# Side-chain choices in a minibinder against a Vagococcus RGS domain-containing protein

The target was an RGS domain-containing protein from Vagococcus, possibly a single domain of it. Its binding site consisted mostly of loops, where acidic side chains lay among aromatic and other nonpolar ones.

Target sequence: MSTLFNTVQYRLPDKDIQTFLSYIEERKLFQYLDYFLLDRQRFFPQFQEEMTYLDSDTTISQAFLDAHHYHVVSRTIDGDYLAANNQQVVVIPKSFHLNDLEYFNMPMIDFWVALEKGEIDSQFLPDFSSDMMEDIEEPIEESSTSLDEPPQKSNWFRRLFH

Starting 80-residue minibinder: RYREDYRLLRRRYGLPRYIVYRIVKLARLPDHGVDDYYADYPREELERYLEIFETARLANPELQARFARAAERLRAYLGR

Predicted starting complex, target first:
């Protein structure tokens, strides 16, 4: 089981979103589980470009983010985003469609702790149960690597024995 | 919730863990907008995912049903 944010929660003076963001920057916690990018300087220009390109009344907008005081916290390797204010975490799927947003009524740090415990149910985030988190320590090259099984013979062999 | 099935997929197909995450995610996504996720992957990867959706024998019947649905929609996306 990963316990990074379970430990981090006791090092934060409060659960304010700005406290969390400052901690990430100060400690350079820019990547987590080989899945989340938390380096806002790297992902936020792309987030803004994607939001502006879609330019629709059915997708998120800067006005939507401002009205709710949402700060964009992370990008996943699949192109989804996490945003938060002091009361809610929002999963923003890559469609940016307002009707697909997932809301979790908790501070950002509590969300990460719940994620580590396998208590977050999302259509867009993997199940980070303790067994899966223990298994992700194996480094696999990033999503740009096509990881179809290299030997076609493996697929042939498996079909035979099913 | 799907711990056994993640292990089954990993072992049977020899997949890296992040690919198993991706396959299960692709099966769980709502139909609305799923093509945007397919568009990030080469056709040969998608054809591999389709084979997995069609051939996997999973312990969780809900996930098995999702794989059947995912095969259907991915097949339509690929024009098959």
């Amino acid at each position: 089981m990963s316990t990074l944010f379970n430990t981090v929660q006791y090092r934060l003076p409060d659960k304010d979103i700005q406290t969390f963001l400052s901690y990430i920057e100060e400690r350079k916690l820019f990547q987590y589980l080989d899945y989340f990018l938390l380096d806002r300087q790297r992902f936020f220009p792309q987030f803004q470009e994607e939001m502006t390109y879609l330019d629709s009344d059915t997708t998120i907008s800067q006005a939507f983010l401002d009205a709710h005081h949402y700060h964009v916290v992370s990008r996943t390797i699949d192109g989804d985003y996490l945003a938060a204010n002091n009361q809610q975490v929002v999963v923003i799927p890559k469609s940016f469609h307002l009707n697909d947003l997932e809301y979790f009524n908790m501070p950002m740090i509590d969300f990460w702790v719940a994620l580590e415990k396998g208590e977050i149910d999302s259509q867009f985030l993997p199940d980070f149960s303790s067994d899966m988190m223990e298994d992700i320590e194996e480094p696999i090259e990033e999503s740009s690597t096509s990881l179809d099984e290299p030997p076609q013979k493996s697929n042939w062999f498996r079909r035979l024995f099913h | 919730r799907y711990r056994e099935d993640y292990r089954l997929l990993r072992r049977r197909y020899g997949l890296p863990r992040y690919i198993v995450y991706r396959i299960v995610k692709l099966a769980r996504l709502p139909d609305h907008g799923v093509d945007d996720y397919y568009a990030d992957y080469p056709r040969e990867e998608l054809e591999r995912y389709l084979e997995i959706f069609e051939t996997a024998r999973l312990a969780n019947p809900e996930l098995q049903a999702r794989f059947a649905r995912a095969a259907e929609r991915l097949r339509a996306y690929l024009g098959r």

All structures and outcomes were computed from models of the complex, not measured. Each mutant was built on, and compared with, the working design, meaning the best design up to that point.

## 1. R28K/D40S

R28K/D40S seemed to enhance predicted affinity. In binder helix 2, Arg28 had paired with target Asp121 and hydrogen-bonded to the Ser122 backbone. Lysine kept that hydrogen bond, added one to the target's Leu125 backbone and paired with Asp127 instead. In helix 3, Ser40 gave up a salt bridge to target Lys94. Lysine may have suited this loop better, but the pose shifted and neither mutation was tested alone. Both were carried forward.

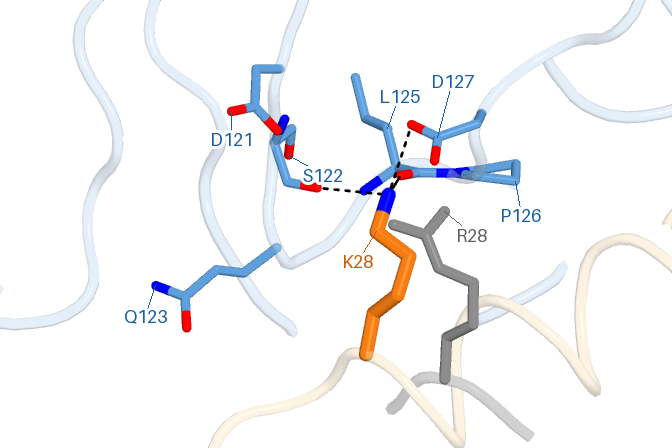
R28K near target Asp121, Ser122, Leu125 and Asp127, with the old side chain gray, the new one orange and target residues blue. Throughout, dashed lines are the polar contacts of just the one model drawn; some don't hold up in repeat predictions, and the text doesn't count them.

## 2. R17L/K28A

R17L/K28A was expected to weaken the complex greatly. In helix 2, Arg17 had formed salt bridges with target Asp34 and Asp135, whereas leucine only rested against Ile136. Ala28 lost the lysine's hydrogen bonds and salt bridge. Removing positive charges from beside an acidic surface probably explained the loss, and the working design stayed.

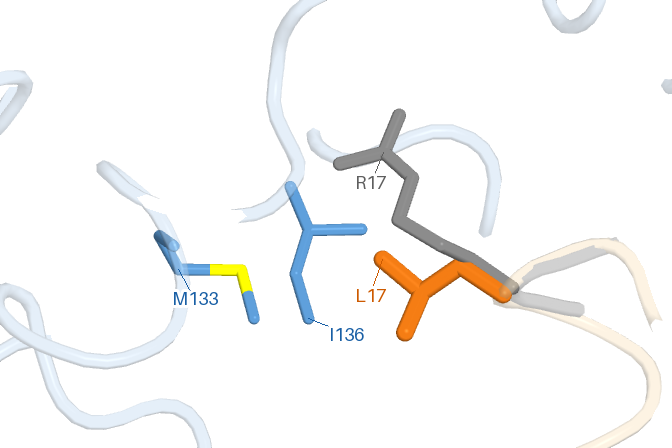
R17L beside target Met133 and Ile136, with the old binder laid onto the new pose.

## 3. G33L

Here G33L was examined, and modelled binding was enhanced. The glycine in helix 3 had made no lasting contact, while leucine reached target Asp100 and Phe124 as the pose adjusted. Covering part of the aromatic ring with a nonpolar side chain was the likely benefit. Leu33 joined the working design.

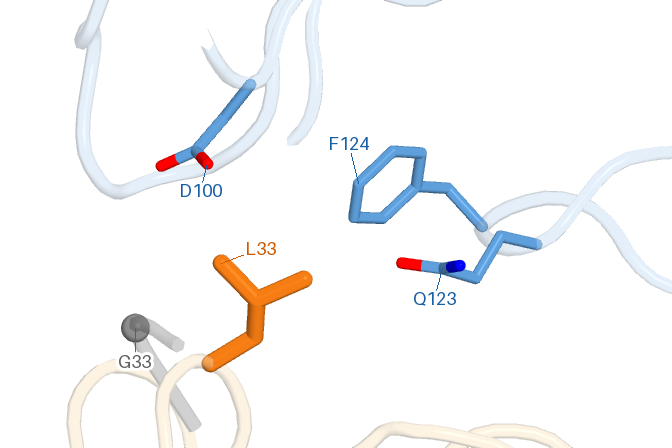
G33L with target Asp100, Gln123 and Phe124.

## 4. R17L/L29Y

The binder was modified through R17L/L29Y, and its predicted affinity fell sharply. Leu17 exchanged a salt bridge to target Asp34 for contact with Met132. In the binder loop after helix 2, Tyr29 stayed against target Phe124 and added a hydrogen bond to Asp80. A second large loss involving R17L cast suspicion on it, without isolating it. Neither mutation was kept.

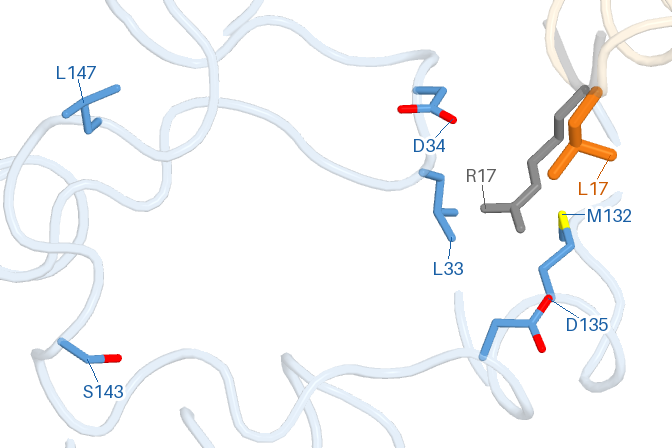
R17L among target Leu33, Asp34, Met132 and Asp135.

## 5. R3H/Y18I/V20W

R3H/Y18I/V20W seemed to leave predicted affinity about the same. In helix 1, His3 hydrogen-bonded to target Asp131, where arginine had touched Ser130. In helix 2, Ile18 largely lost the tyrosine's contact with target Ile77, and position 20 engaged the target with neither side chain. Small gains and losses may have cancelled, and the working design was retained.

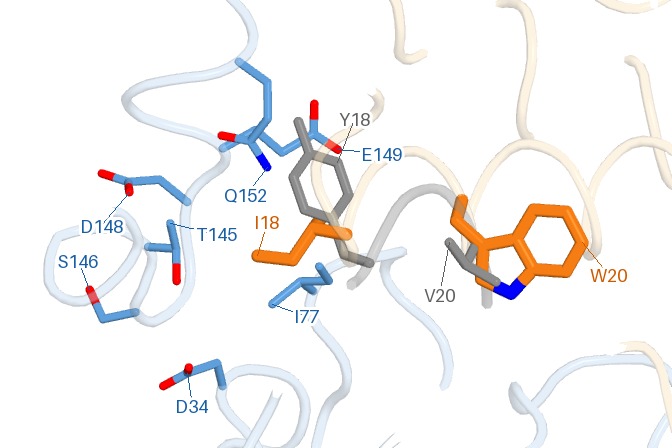
Y18I and V20W with target residues including Asp34 and Ile77.

## 6. R3M/L33F

R3M/L33F was expected to weaken the complex substantially. Binder position 3 lost its charge and moved from target Ser130 to Asp131, while Phe33 touched target Asp100 and Phe124 just as leucine had. These contacts did not clearly explain so large a loss, though the bulkier ring may have contributed to the shifted pose. The mutant was set aside.

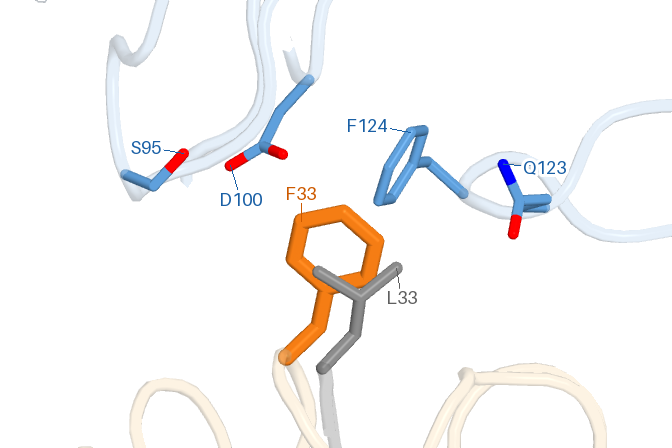
L33F near target Ser95, Asp100, Gln123 and Phe124.

## 7. E4R/L15Y/D36I

Here E4R/L15Y/D36I was examined, and computed binding improved. In helix 3, Asp36 had only grazed target Lys94 and Ser95, whereas isoleucine settled against both. Binder Arg4, in helix 1, and Tyr15, in the following loop, had no stable partners. Lysine's hydrocarbon stem can support nonpolar packing, making Ile36 a plausible but unproven source of the gain. All three were carried forward.

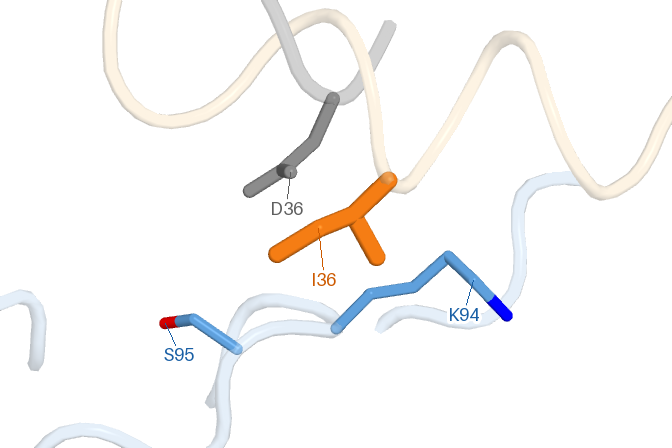
D36I beside target Lys94 and Ser95.

## 8. R11E/Y15L

With R11E/Y15L, the binder's predicted affinity rose. Neither position 11, in helix 1, nor position 15, now leucine again, contacted the target steadily before or after. Elsewhere, the binder's first two residues gained backbone hydrogen bonds to target Ser130, and its Arg3 met target Met133. Direct contacts at the mutated positions thus offered no explanation. This mutant became the working design.

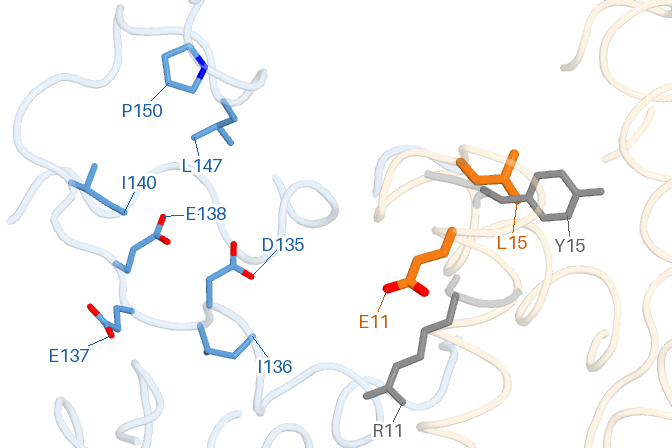
R11E and Y15L with target Asp135, Ile136, Glu137, Glu138 and Ile140.

## 9. Y2F/Y6Q

Y2F/Y6Q seemed to diminish modelled affinity. Tyr6 in helix 1 had lain against target Asp127, Ser130 and Asp131, but glutamine preserved only the hydrogen bond to the Asp127 backbone. Near the binder's N terminus, Phe2 lost its packing and switched its backbone hydrogen bond from target Ser130 to Asp127. Reduced aromatic packing was a likely cost, and both tyrosines stayed.

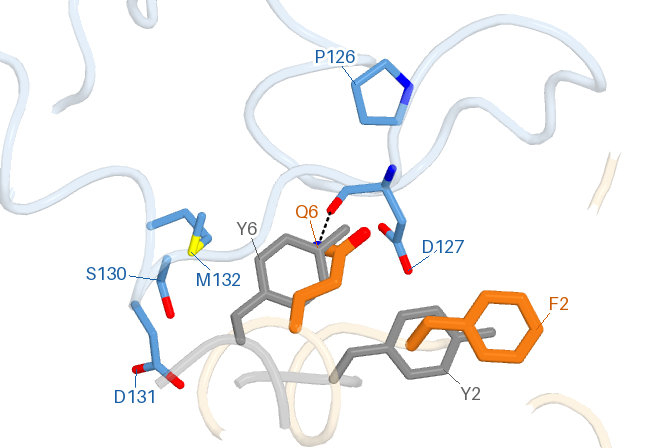
Y6Q and Y2F near target Asp127, Ser130 and Asp131.

## 10. E11R/Y21F

E11R/Y21F was expected to weaken the complex. Tyr21 in helix 2 had nestled among target Leu33, Tyr35, Pro126 and Phe128 while hydrogen-bonding to Asp131. Phenylalanine kept much of the packing but, lacking a hydroxyl, lost that bond. Binder Arg11 made no steady contact, yet it undid part of an earlier favorable pair, so either mutation could have mattered. Neither was adopted.

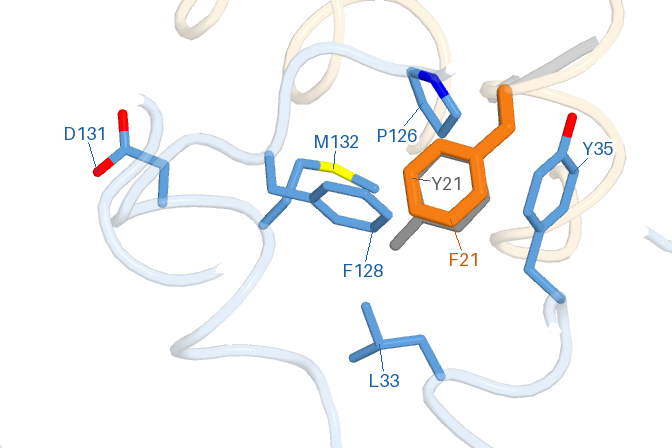
Y21F among target Leu33, Tyr35, Pro126, Phe128 and Asp131.

## 11. L29F/Y41H

Here L29F/Y41H was examined, and predicted binding was greatly diminished. Binder Phe29 still touched target Phe124, but His41, in the loop after helix 3, lost the tyrosine's hydrogen bond to target Asp78. The shorter histidine may have been unable to reach, or a ring may have fitted poorly at position 29. The working design was unchanged.

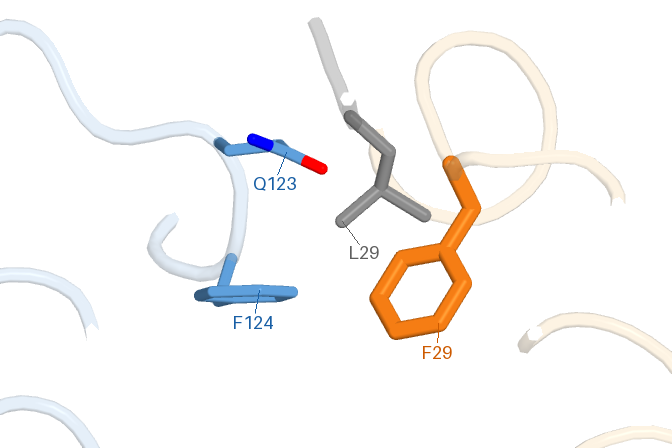
L29F beside target Gln123 and Phe124.

## 12. L33R

The binder was modified through L33R, and its computed affinity fell steeply. Arginine formed a salt bridge with target Asp100 and touched Ser95 and His97, but left Phe124. This single mutation suggested that leucine's nonpolar fit was worth more here than a new charge pair, even on an acidic target. Leucine was retained.

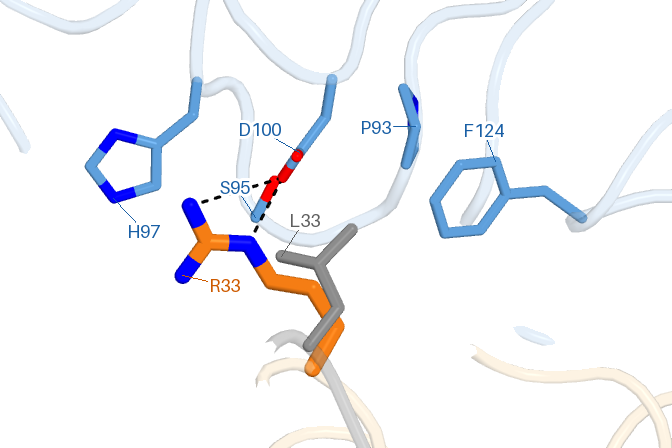
L33R with target Ser95, His97, Asp100 and Phe124.

## 13. R10P

R10P seemed to lower predicted affinity. Arg10 in helix 1 had formed salt bridges with target Asp131 and Glu134, and proline reached neither. Because proline lacks a backbone amide hydrogen, it may also have disturbed the helix. Arginine stayed in the working design.

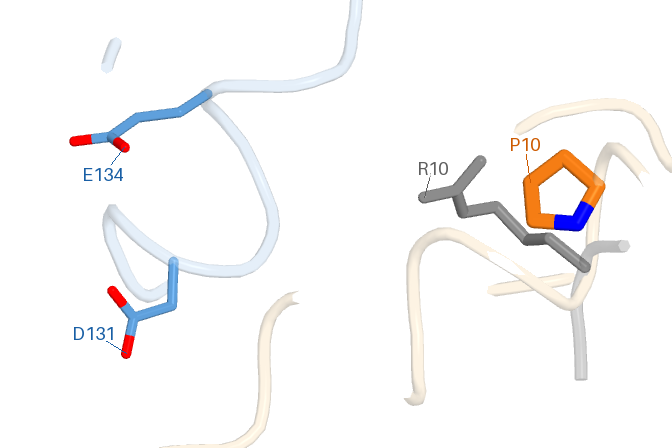
R10P near target Asp131 and Glu134.

## 14. Y21N/Y41H

Y21N/Y41H was expected to weaken the complex severely. The small, polar Asn21 retained only target Pro126 from the tyrosine's partners, and binder His41 again lost the bond to target Asp78. Both losses plausibly contributed, and the mutant was discarded.

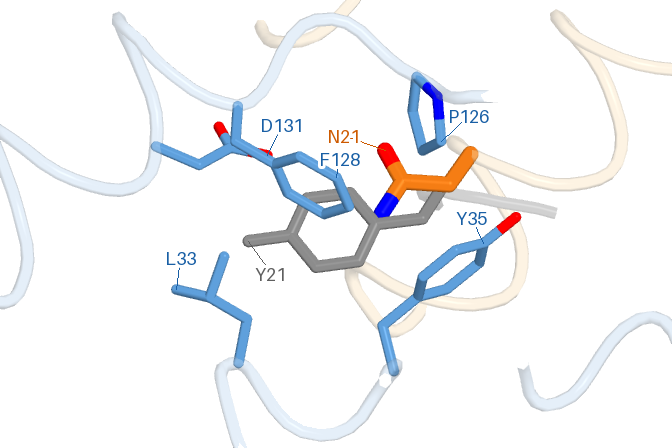
Y21N with target Leu33, Tyr35, Pro126, Phe128 and Asp131.

## 15. Y21M/I36L

Here Y21M/I36L was examined, and modelled binding was diminished. Binder Met21 kept contact with target Tyr35, Pro126 and Phe128 but lost target Leu33 and Asp131. Binder Leu36 touched the same residues as isoleucine, so position 21 was the likelier cause, though it was not isolated. Neither mutation was kept.

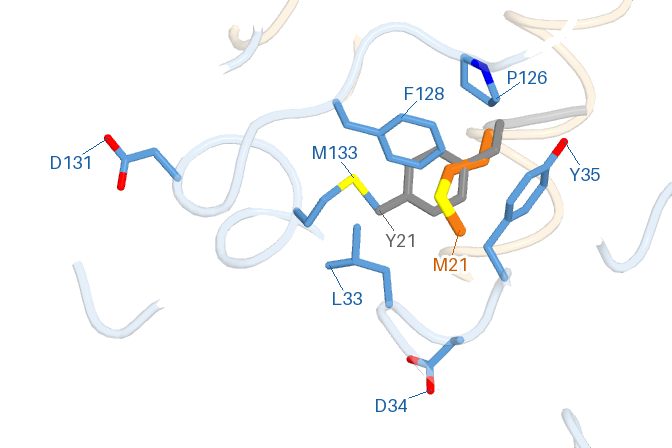
Y21M among target Leu33, Tyr35, Pro126, Phe128 and Asp131.

## What the target wanted from a binder

The best design was mutant 8, which differed from the start by E4R/R11E/K28's replacement of arginine and G33L/D36I/D40S. It was predicted to bind far better than the start, with a confidently modelled interface.

Final sequence: RYRRDYRLLRERYGLPRYIVYRIVKLAKLPDHLVDIYYASYPREELERYLEIFETARLANPELQARFARAAERLRAYLGR

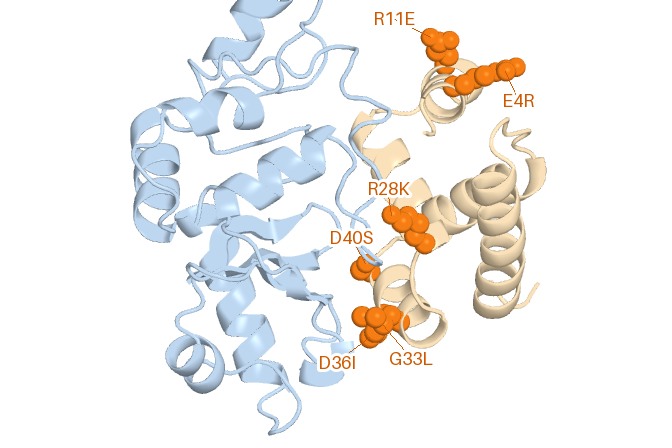
The whole final complex, with the target pale blue, the binder pale orange and side chains that differ from the start as orange spheres.

The predictions favored positive side chains facing the target's acidic residues and loop backbone. In the best design, binder Arg10 and Arg17 engaged the target stretch from Asp131 to Asp135, and binder Lys28 bonded to the backbone of target Ser122 and Leu125. Binder Arg22 and Lys25, which were never varied, paired with target Asp78 and Asp80.

They also favored tyrosines at binder positions 6, 21 and 41, with Tyr21 combining nonpolar packing and a hydrogen bond. Aliphatic residues completed the interface: binder Leu29 and Leu33 against target Phe124, and binder Ile36 against target Lys94 and Ser95.

Single mutations argued most clearly against glycine or arginine at binder position 33 and proline at 10. Combined mutations argued, less directly, against aromatic rings at 29 or 33, removing the charges at 17 and 28, and replacing the tyrosines at 6, 21 and 41.